Side-chain substitutions in a nanobody against an Rrf2 family regulator

A glutamate in a loop, met by the nanobody's CDR3, was the most distinctive residue of this site on an Rrf2 family transcriptional regulator from Bacillales. Helices supplied a hydrophobic patch and a second glutamate. None of these nanobodies was made or assayed, and all structures and binding effects were computed.

Target sequence: MINTRLAIGIHILAFVECVPEKDSINSEIVSESIGTNAVVVRRMSSALKKAGLLKSVSIKKGLMLAKKPENITLYEILKAVDPSNELFIAHQKVNPQCTYGQSIVKVIENEFRLLQFELEENLKKKTLHDIMKKVVNN

Starting nanobody: EVQLVESGGGLVQPGGSLRLSCAASGFHFIFNFMSWVRQAPGKGLEWIGRIDLFGKTKYNPSLQSLVTISRDNSKNTLYLQMNSLRAEDTATYYCARFRLGNRTMDYWGQGTTVTVSS

Predicted complex (target, then binder):
């Protein structure tokens, strides 16, 4: 299902790394930058913290990266904020009397699984650092 | 040393448009929030808006239809586009660096004066 969770996760981490005043970063400021509500940012930040990508500067105050940007892959961000991500989902209801229809769905499911694998392998090759370099140089 | 230099002010007729610039130096412009503030003659400071390091803006609700803030990080320059100007927009316009911690501006430019008059 296509959604914005990966993009929001990347934005949170890039914002946190770029902003010098780490102890002043909160979900309200980050949500203004993204253009979403603070509840969404808090939920995504919690997921990023659970995944070891983000941490508080002190108890309930501020945000900073838990790992260097070079060591954070886009795949790790995806799995933190959208762990059941699947771009394409095959239809499941096929005429049970049609053997050909059942075979087509299986072929489609396998092709989608291969495409998902290729996407995820590509995401493992890309880091937060790569994104941030393009932002700074743009 | 931190330096902010506004330019582009002047006399403009009612209904006109004007683009102000703010050249920044002495700090990492690309990593900082920036703001525009104005002061009409004999009045207090009026916040116009701010822009974050990624270009996302927040405006004073009373002005948001009249102004657009943008930045060019390759030129270390902040911009204020103003349209449909009226006499009440006559003011000195300041750019400033915005601080998250206390939500205030710590460095200000000298200002550029805009006069809207026929």
């Amino acid at each position: 299902m296509i959604n914005t969770r990966l993009a929001i996760g990347i934005h949170i981490l890039a914002f946190v790394e770029c902003v010098p005043e780490k102890d002043s970063i909160n979900s309200e400021i980050v949500s203004e930058s993204i253009g979403t509500n603070a509840v969404v940012v808090r939920r995504m930040s919690s997921a990023l913290k659970k995944a070891g990508l983000l941490k508080s500067v002190s108890i309930k105050k501020g945000l900073m990266l838990a790992k260097k940007p070079e060591n954070i892959t886009l795949y790790e961000i995806l799995k933190a904020v959208d762990p059941s991500n699947e771009l394409f989902i095959a239809h499941q209801k096929v005429n049970p009397q049609c053997t050909y229809g059942q075979s087509i769905v299986k072929v489609i499911e396998n092709e989608f699984r291969l495409l998902q694998f290729e996407l995820e392998e590509n995401l493992k090759k890309k880091t937060l650092h790569d994104i941030m370099k393009k932002v700074v140089n743009n | 040393e931190v330096q902010l230099v506004e330019s582009g002010g002047g006399l403009v007729q009612p209904g006109g448009s004007l683009r102000l610039s703010c050249a920044a130096s002495g700090f990492h412009f690309i990593f900082n929030f920036m703001s525009w503030v104005r002061q009409a003659p004999g009045k207090g400071l009026e916040w116009i808006g701010r822009i974050d390091l990624f270009g996302k803006t927040k405006y004073n609700p009373s002005l948001q239809s009249l102004v657009t803030i943008s930045r060019d990080n390759s030129k270390n320059t902040l911009y204020l586009q103003m349209n449909s100007l009226r006499a009440e927009d006559t003011a000195t316009y300041y750019c400033a660096r915005f601080r998250l911690g206390n939500r205030t501006m710590d460095y200000w430019g000298q200002g550029t004066t805009v006069t809207v008059s026929s």

Residues were numbered sequentially along each chain, without an antibody scheme. The loop glutamate, target E21, formed a salt bridge with binder R99 and backbone hydrogen bonds with binder L100 and G101. In CDR2, R50 and K58 paired with target E32, while D52 and K56 met target S33. Binder I30, F31, F33, L53 and F54 covered the patch around target F15 and C18. This design served as the first lead.

When R50Y+G101L was introduced, predicted binding weakened. Binder R50 had paired with target E32, and G101 had made backbone hydrogen bonds to target E21 and S24. The variant could not be placed reliably, and either the lost charge or the added bulk may have been responsible.

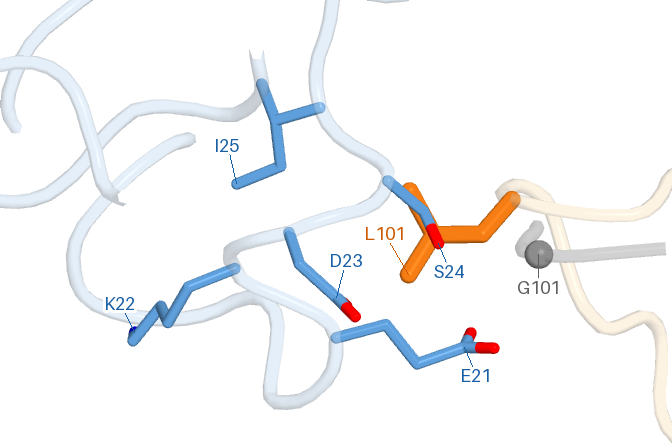
G101L laid onto the earlier pose near target E21 and S24, with the old side chain gray, the new one orange and target residues blue. The close-ups each come from a single predicted structure, whose polar contacts are dashed; some don't hold up in repeat predictions, and the text doesn't count them.

F31L+D52T reduced predicted affinity. In CDR1, F31 had rested against target C18, P20 and V136, while D52 in CDR2 had hydrogen-bonded to target S33. No dependable pose emerged, and the two effects could not be separated.

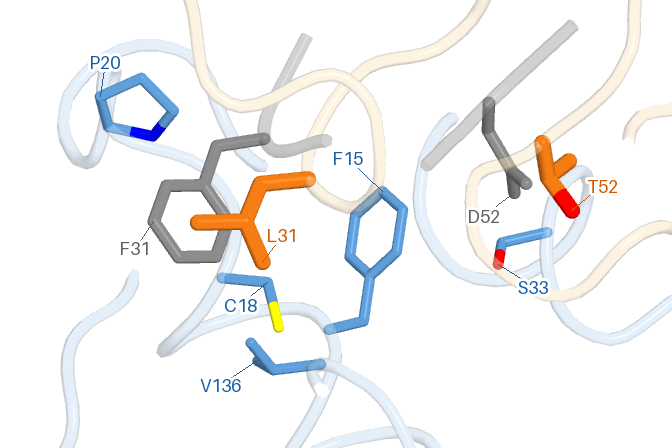
F31L+D52T with target C18, P20, S33 and V136.

Against the current lead, G101S raised computed affinity greatly. This CDR3 position kept its backbone hydrogen bond to target E21, lost the one to target S24, and gained a side-chain hydrogen bond to E21. A small hydroxyl donor suits a carboxylate, which probably explained the gain. G101S was carried forward.

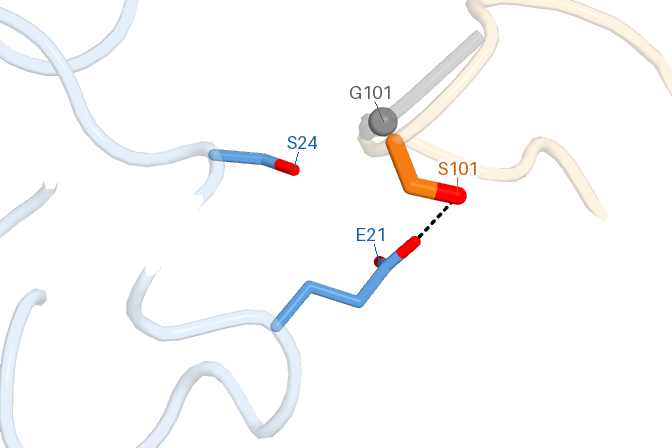
G101S with target E21 and S24.

L100I+R103Y, both in CDR3, was expected to make binding stronger. Isoleucine kept the leucine's contacts with target E21 and I29 and also reached S24 and I25, suggesting that its branching fitted the loop better. Tyrosine, like the arginine before it, only grazed target I29. Neither substitution could be credited alone, and both entered the current lead.

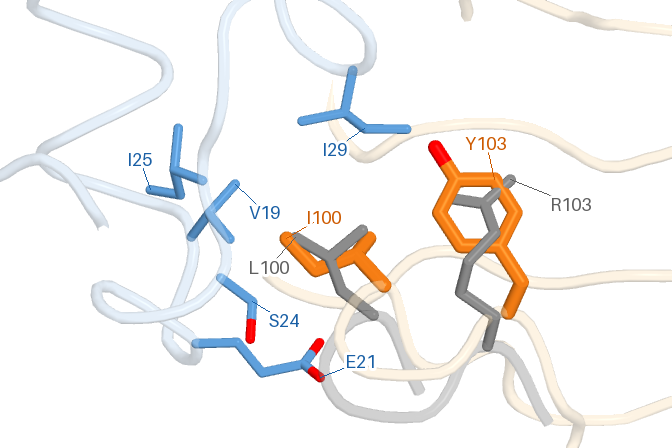
L100I+R103Y with target E21, S24, I25 and I29.

The R50S variant was predicted to bind far less readily than the current lead. Serine is short and neutral, so it presumably could not replace the arginine's salt bridge to target E32, although its placement was uncertain.

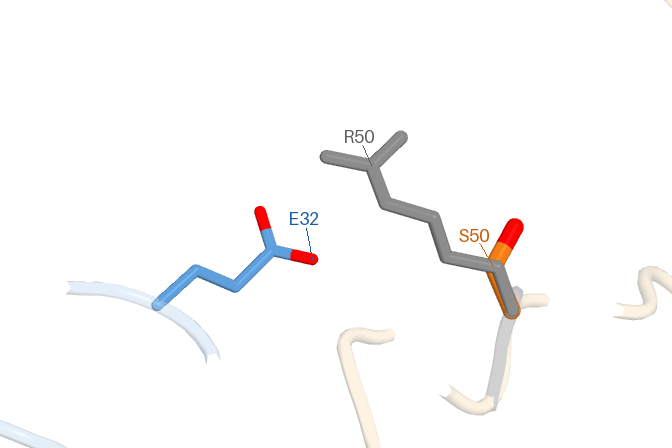
R50S laid onto the earlier pose beside target E32.

When K56D was introduced into CDR2, modelled binding weakened sharply. The lysine had lain against target S33, and the variant had no trustworthy pose. An acid placed near target E32 may have been repelled.

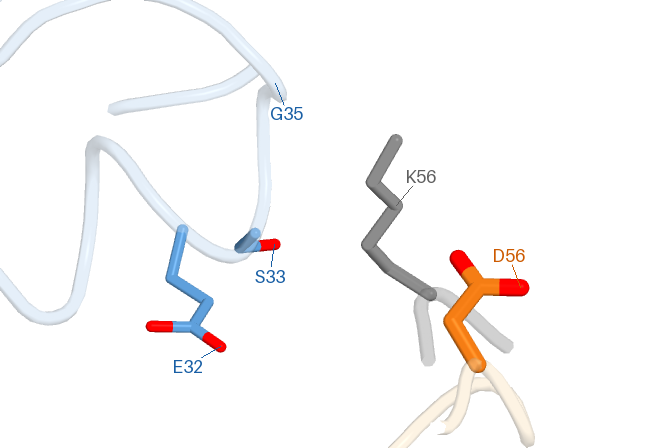
K56D with target E32, S33 and G35.

The R99Y substitution greatly reduced predicted affinity. This CDR3 arginine had both leaned on target E21 and paired with its charge. The new geometry was unresolved, but a neutral ring cannot form that salt bridge.

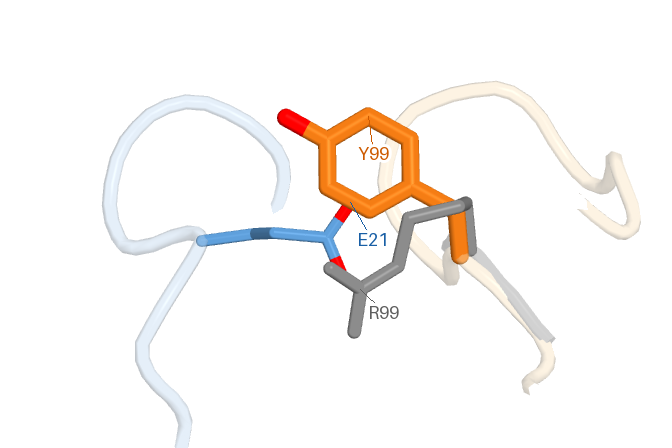
R99Y laid onto the earlier pose beside target E21.

Relative to the current lead, Y103A lowered computed affinity steeply. The tyrosine had only brushed target I29, and alanine made no lasting contact. Elsewhere, binder F31 lost target P20 and binder I100 lost target I25, while binder I30 gained target V136. Its direct contact did not explain so large an effect, so the ring may have supported the binding loops.

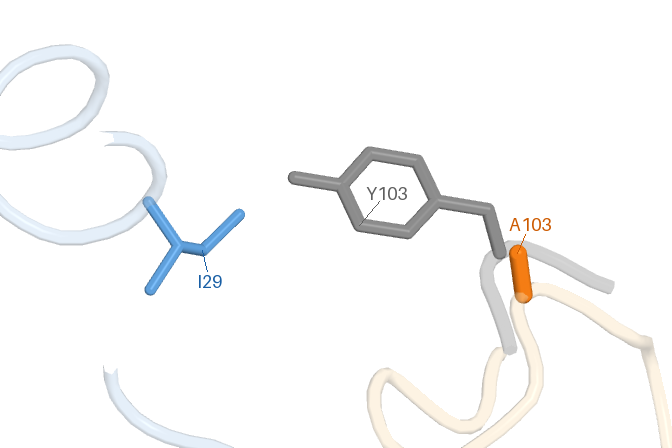
Y103A with target I29.

N32W was expected to strengthen binding. The CDR1 asparagine had made no persistent contact, whereas tryptophan lay against target P20 and E21. Aromatic rings sit well on proline, and the added surface probably helped. W32 joined S101, I100 and Y103 in the current lead.

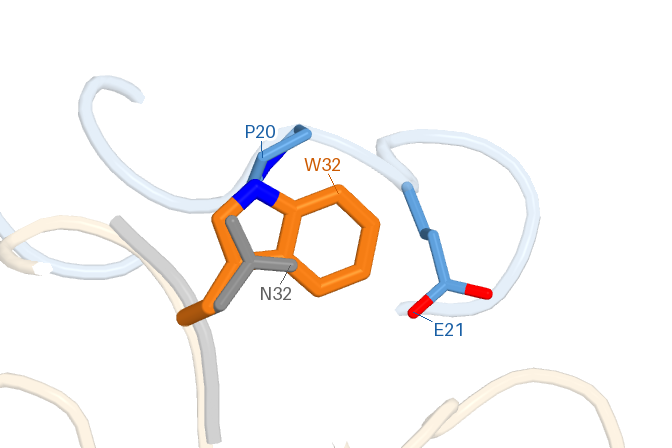
N32W with target P20 and E21.

The R50H variant was predicted to associate much less readily than the current lead. Histidine still reached target E32, but through a hydrogen bond in place of the salt bridge. Since histidine is mostly uncharged at neutral pH, this suggested that a polar contact alone was insufficient.

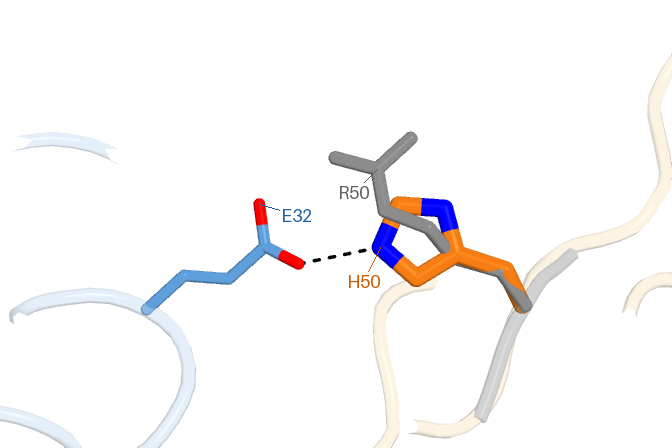
R50H with target E32.

When I100Q was introduced, predicted binding was much weaker. Isoleucine had nestled among target E21, S24, I25 and I29. No convincing pose was found with glutamine, whose flexible, polar side chain probably suited this niche poorly.

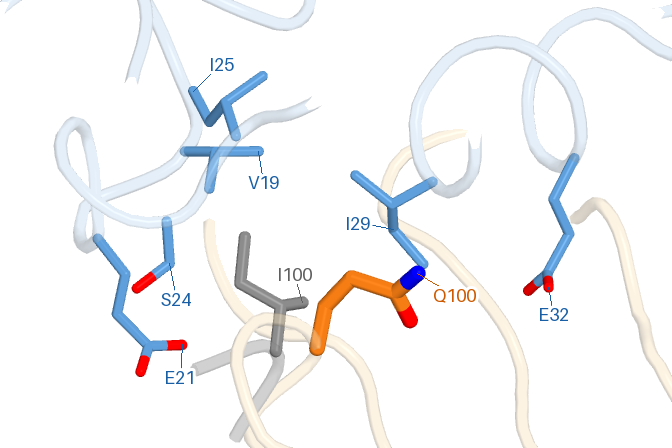
I100Q laid onto the earlier pose among target E21, S24, I25 and I29.

R50N+S101T greatly reduced modelled affinity. The pair removed a charge facing target E32 and added a methyl group beside the hydroxyl that had bonded to target E21. The pose was uncertain, and because substitutions at binder position 50 were costly alone, little could be inferred about threonine.

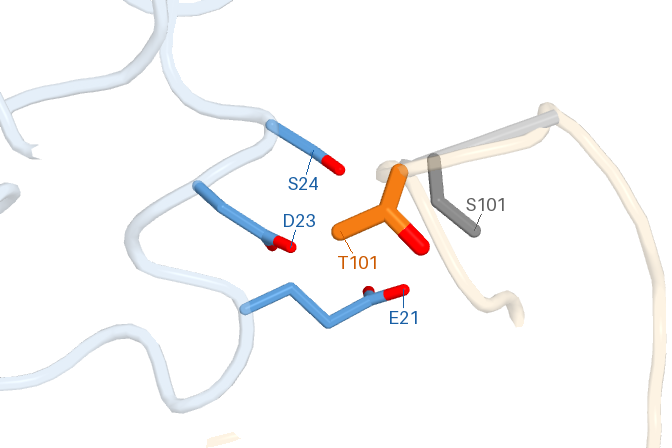
S101T laid onto the earlier pose near target E21, D23 and S24.

With the current lead as the baseline, R99N lowered predicted affinity sharply. The variant could not be positioned with confidence. A small amide had now fared as poorly as a large ring, pointing to the salt bridge with target E21 as the likely missing feature.

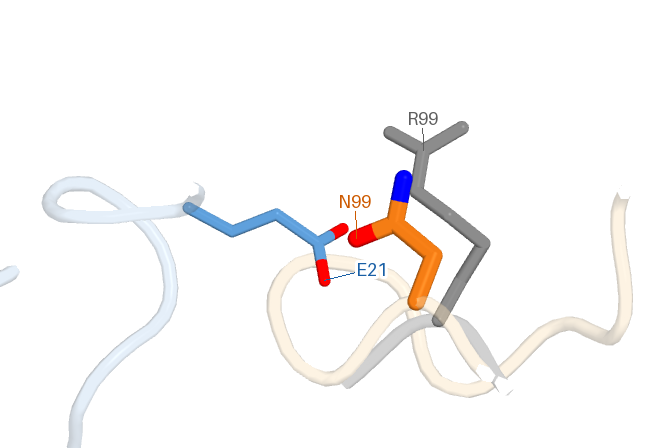
R99N laid onto the earlier pose beside target E21.

F54Y was expected to make binding far weaker. The CDR2 phenylalanine had sat among target H11, A14, F15 and V135. Tyrosine adds only a hydroxyl, which may have been crowded or left without a partner in this largely nonpolar pocket, though no reliable pose showed which.

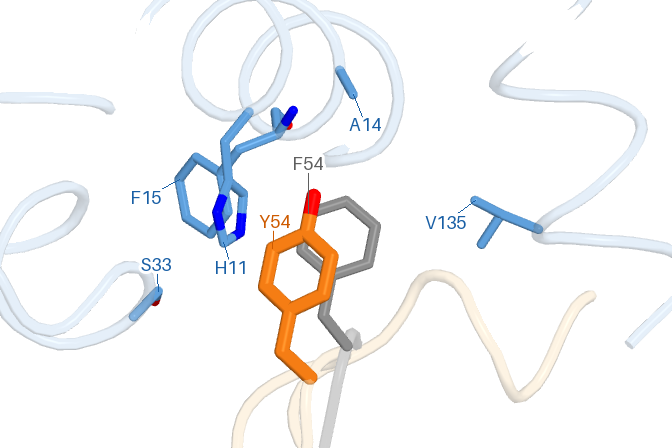
F54Y with target H11, A14, F15 and V135.

The F31L+S101G variant was predicted to bind much less readily than the current lead. It gave up both the ring that had covered target C18 and P20 and the hydroxyl that had bonded to target E21. Its binding mode was unclear, and the cost could not be divided between them.

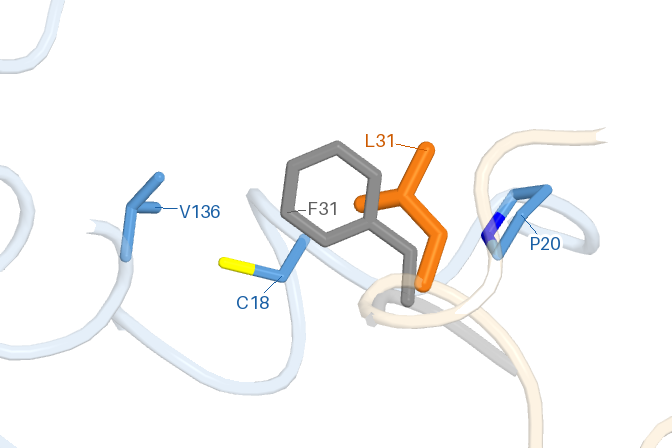
F31L laid onto the earlier pose near target C18, P20 and V136.

When D52Y was introduced, computed binding weakened greatly. Tyrosine traded the aspartate's hydrogen bond to target S33 for one to target E32 and touched both residues, while binder K58 lost its packing against E32. The bulky ring may have disturbed the charged cluster there, outweighing its new contacts.

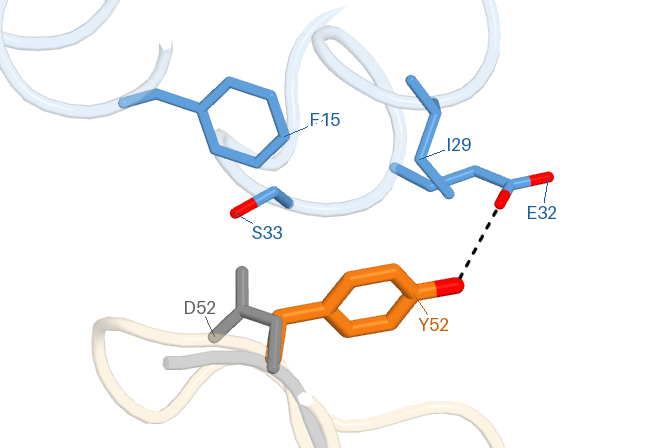
D52Y with target F15, I29, E32 and S33.

I100L+S101G reduced predicted affinity. Both CDR3 positions returned to their starting residues and kept their backbone hydrogen bonds to target E21. However, the serine's side-chain bond disappeared, and leucine packed only against target I29. Either loss could have contributed.

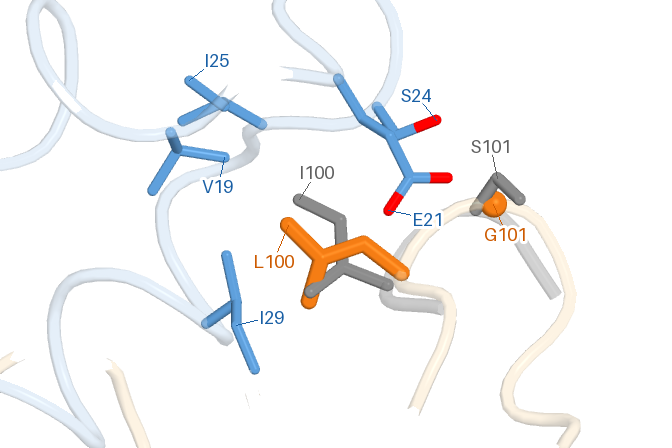
I100L+S101G with target E21, S24, I25 and I29.

The best design overall carried N32W+L100I+G101S+R103Y. It had a confidently modelled interface and was predicted to bind far better than the start.

Final nanobody: EVQLVESGGGLVQPGGSLRLSCAASGFHFIFWFMSWVRQAPGKGLEWIGRIDLFGKTKYNPSLQSLVTISRDNSKNTLYLQMNSLRAEDTATYYCARFRISNYTMDYWGQGTTVTVSS

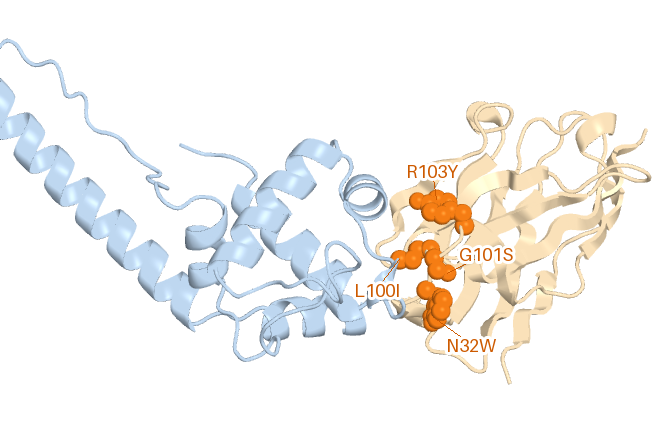
The whole final complex, with the target pale blue, the binder pale orange and the side chains that differ from the start as orange spheres.

The predictions favored a binder that met both target glutamates with positive charge. Around target E21, that meant binder R99, supported by a small hydroxyl at 101, a branched hydrophobic residue at 100 and a tryptophan at 32 that also covered target P20. Around target E32 and S33, it meant binder R50, with a compact aspartate at 52, lysine at 56 and the unvaried K58. On the hydrophobic patch, the favored design kept phenylalanine at 54 alongside F31, F33 and L53. Tyrosine was much preferred to alanine at binder position 103, despite hardly touching the target. The predictions argued against neutral replacements for either binder arginine, an acid at 56, a bulky ring at 52, and added polarity at 54 or 100.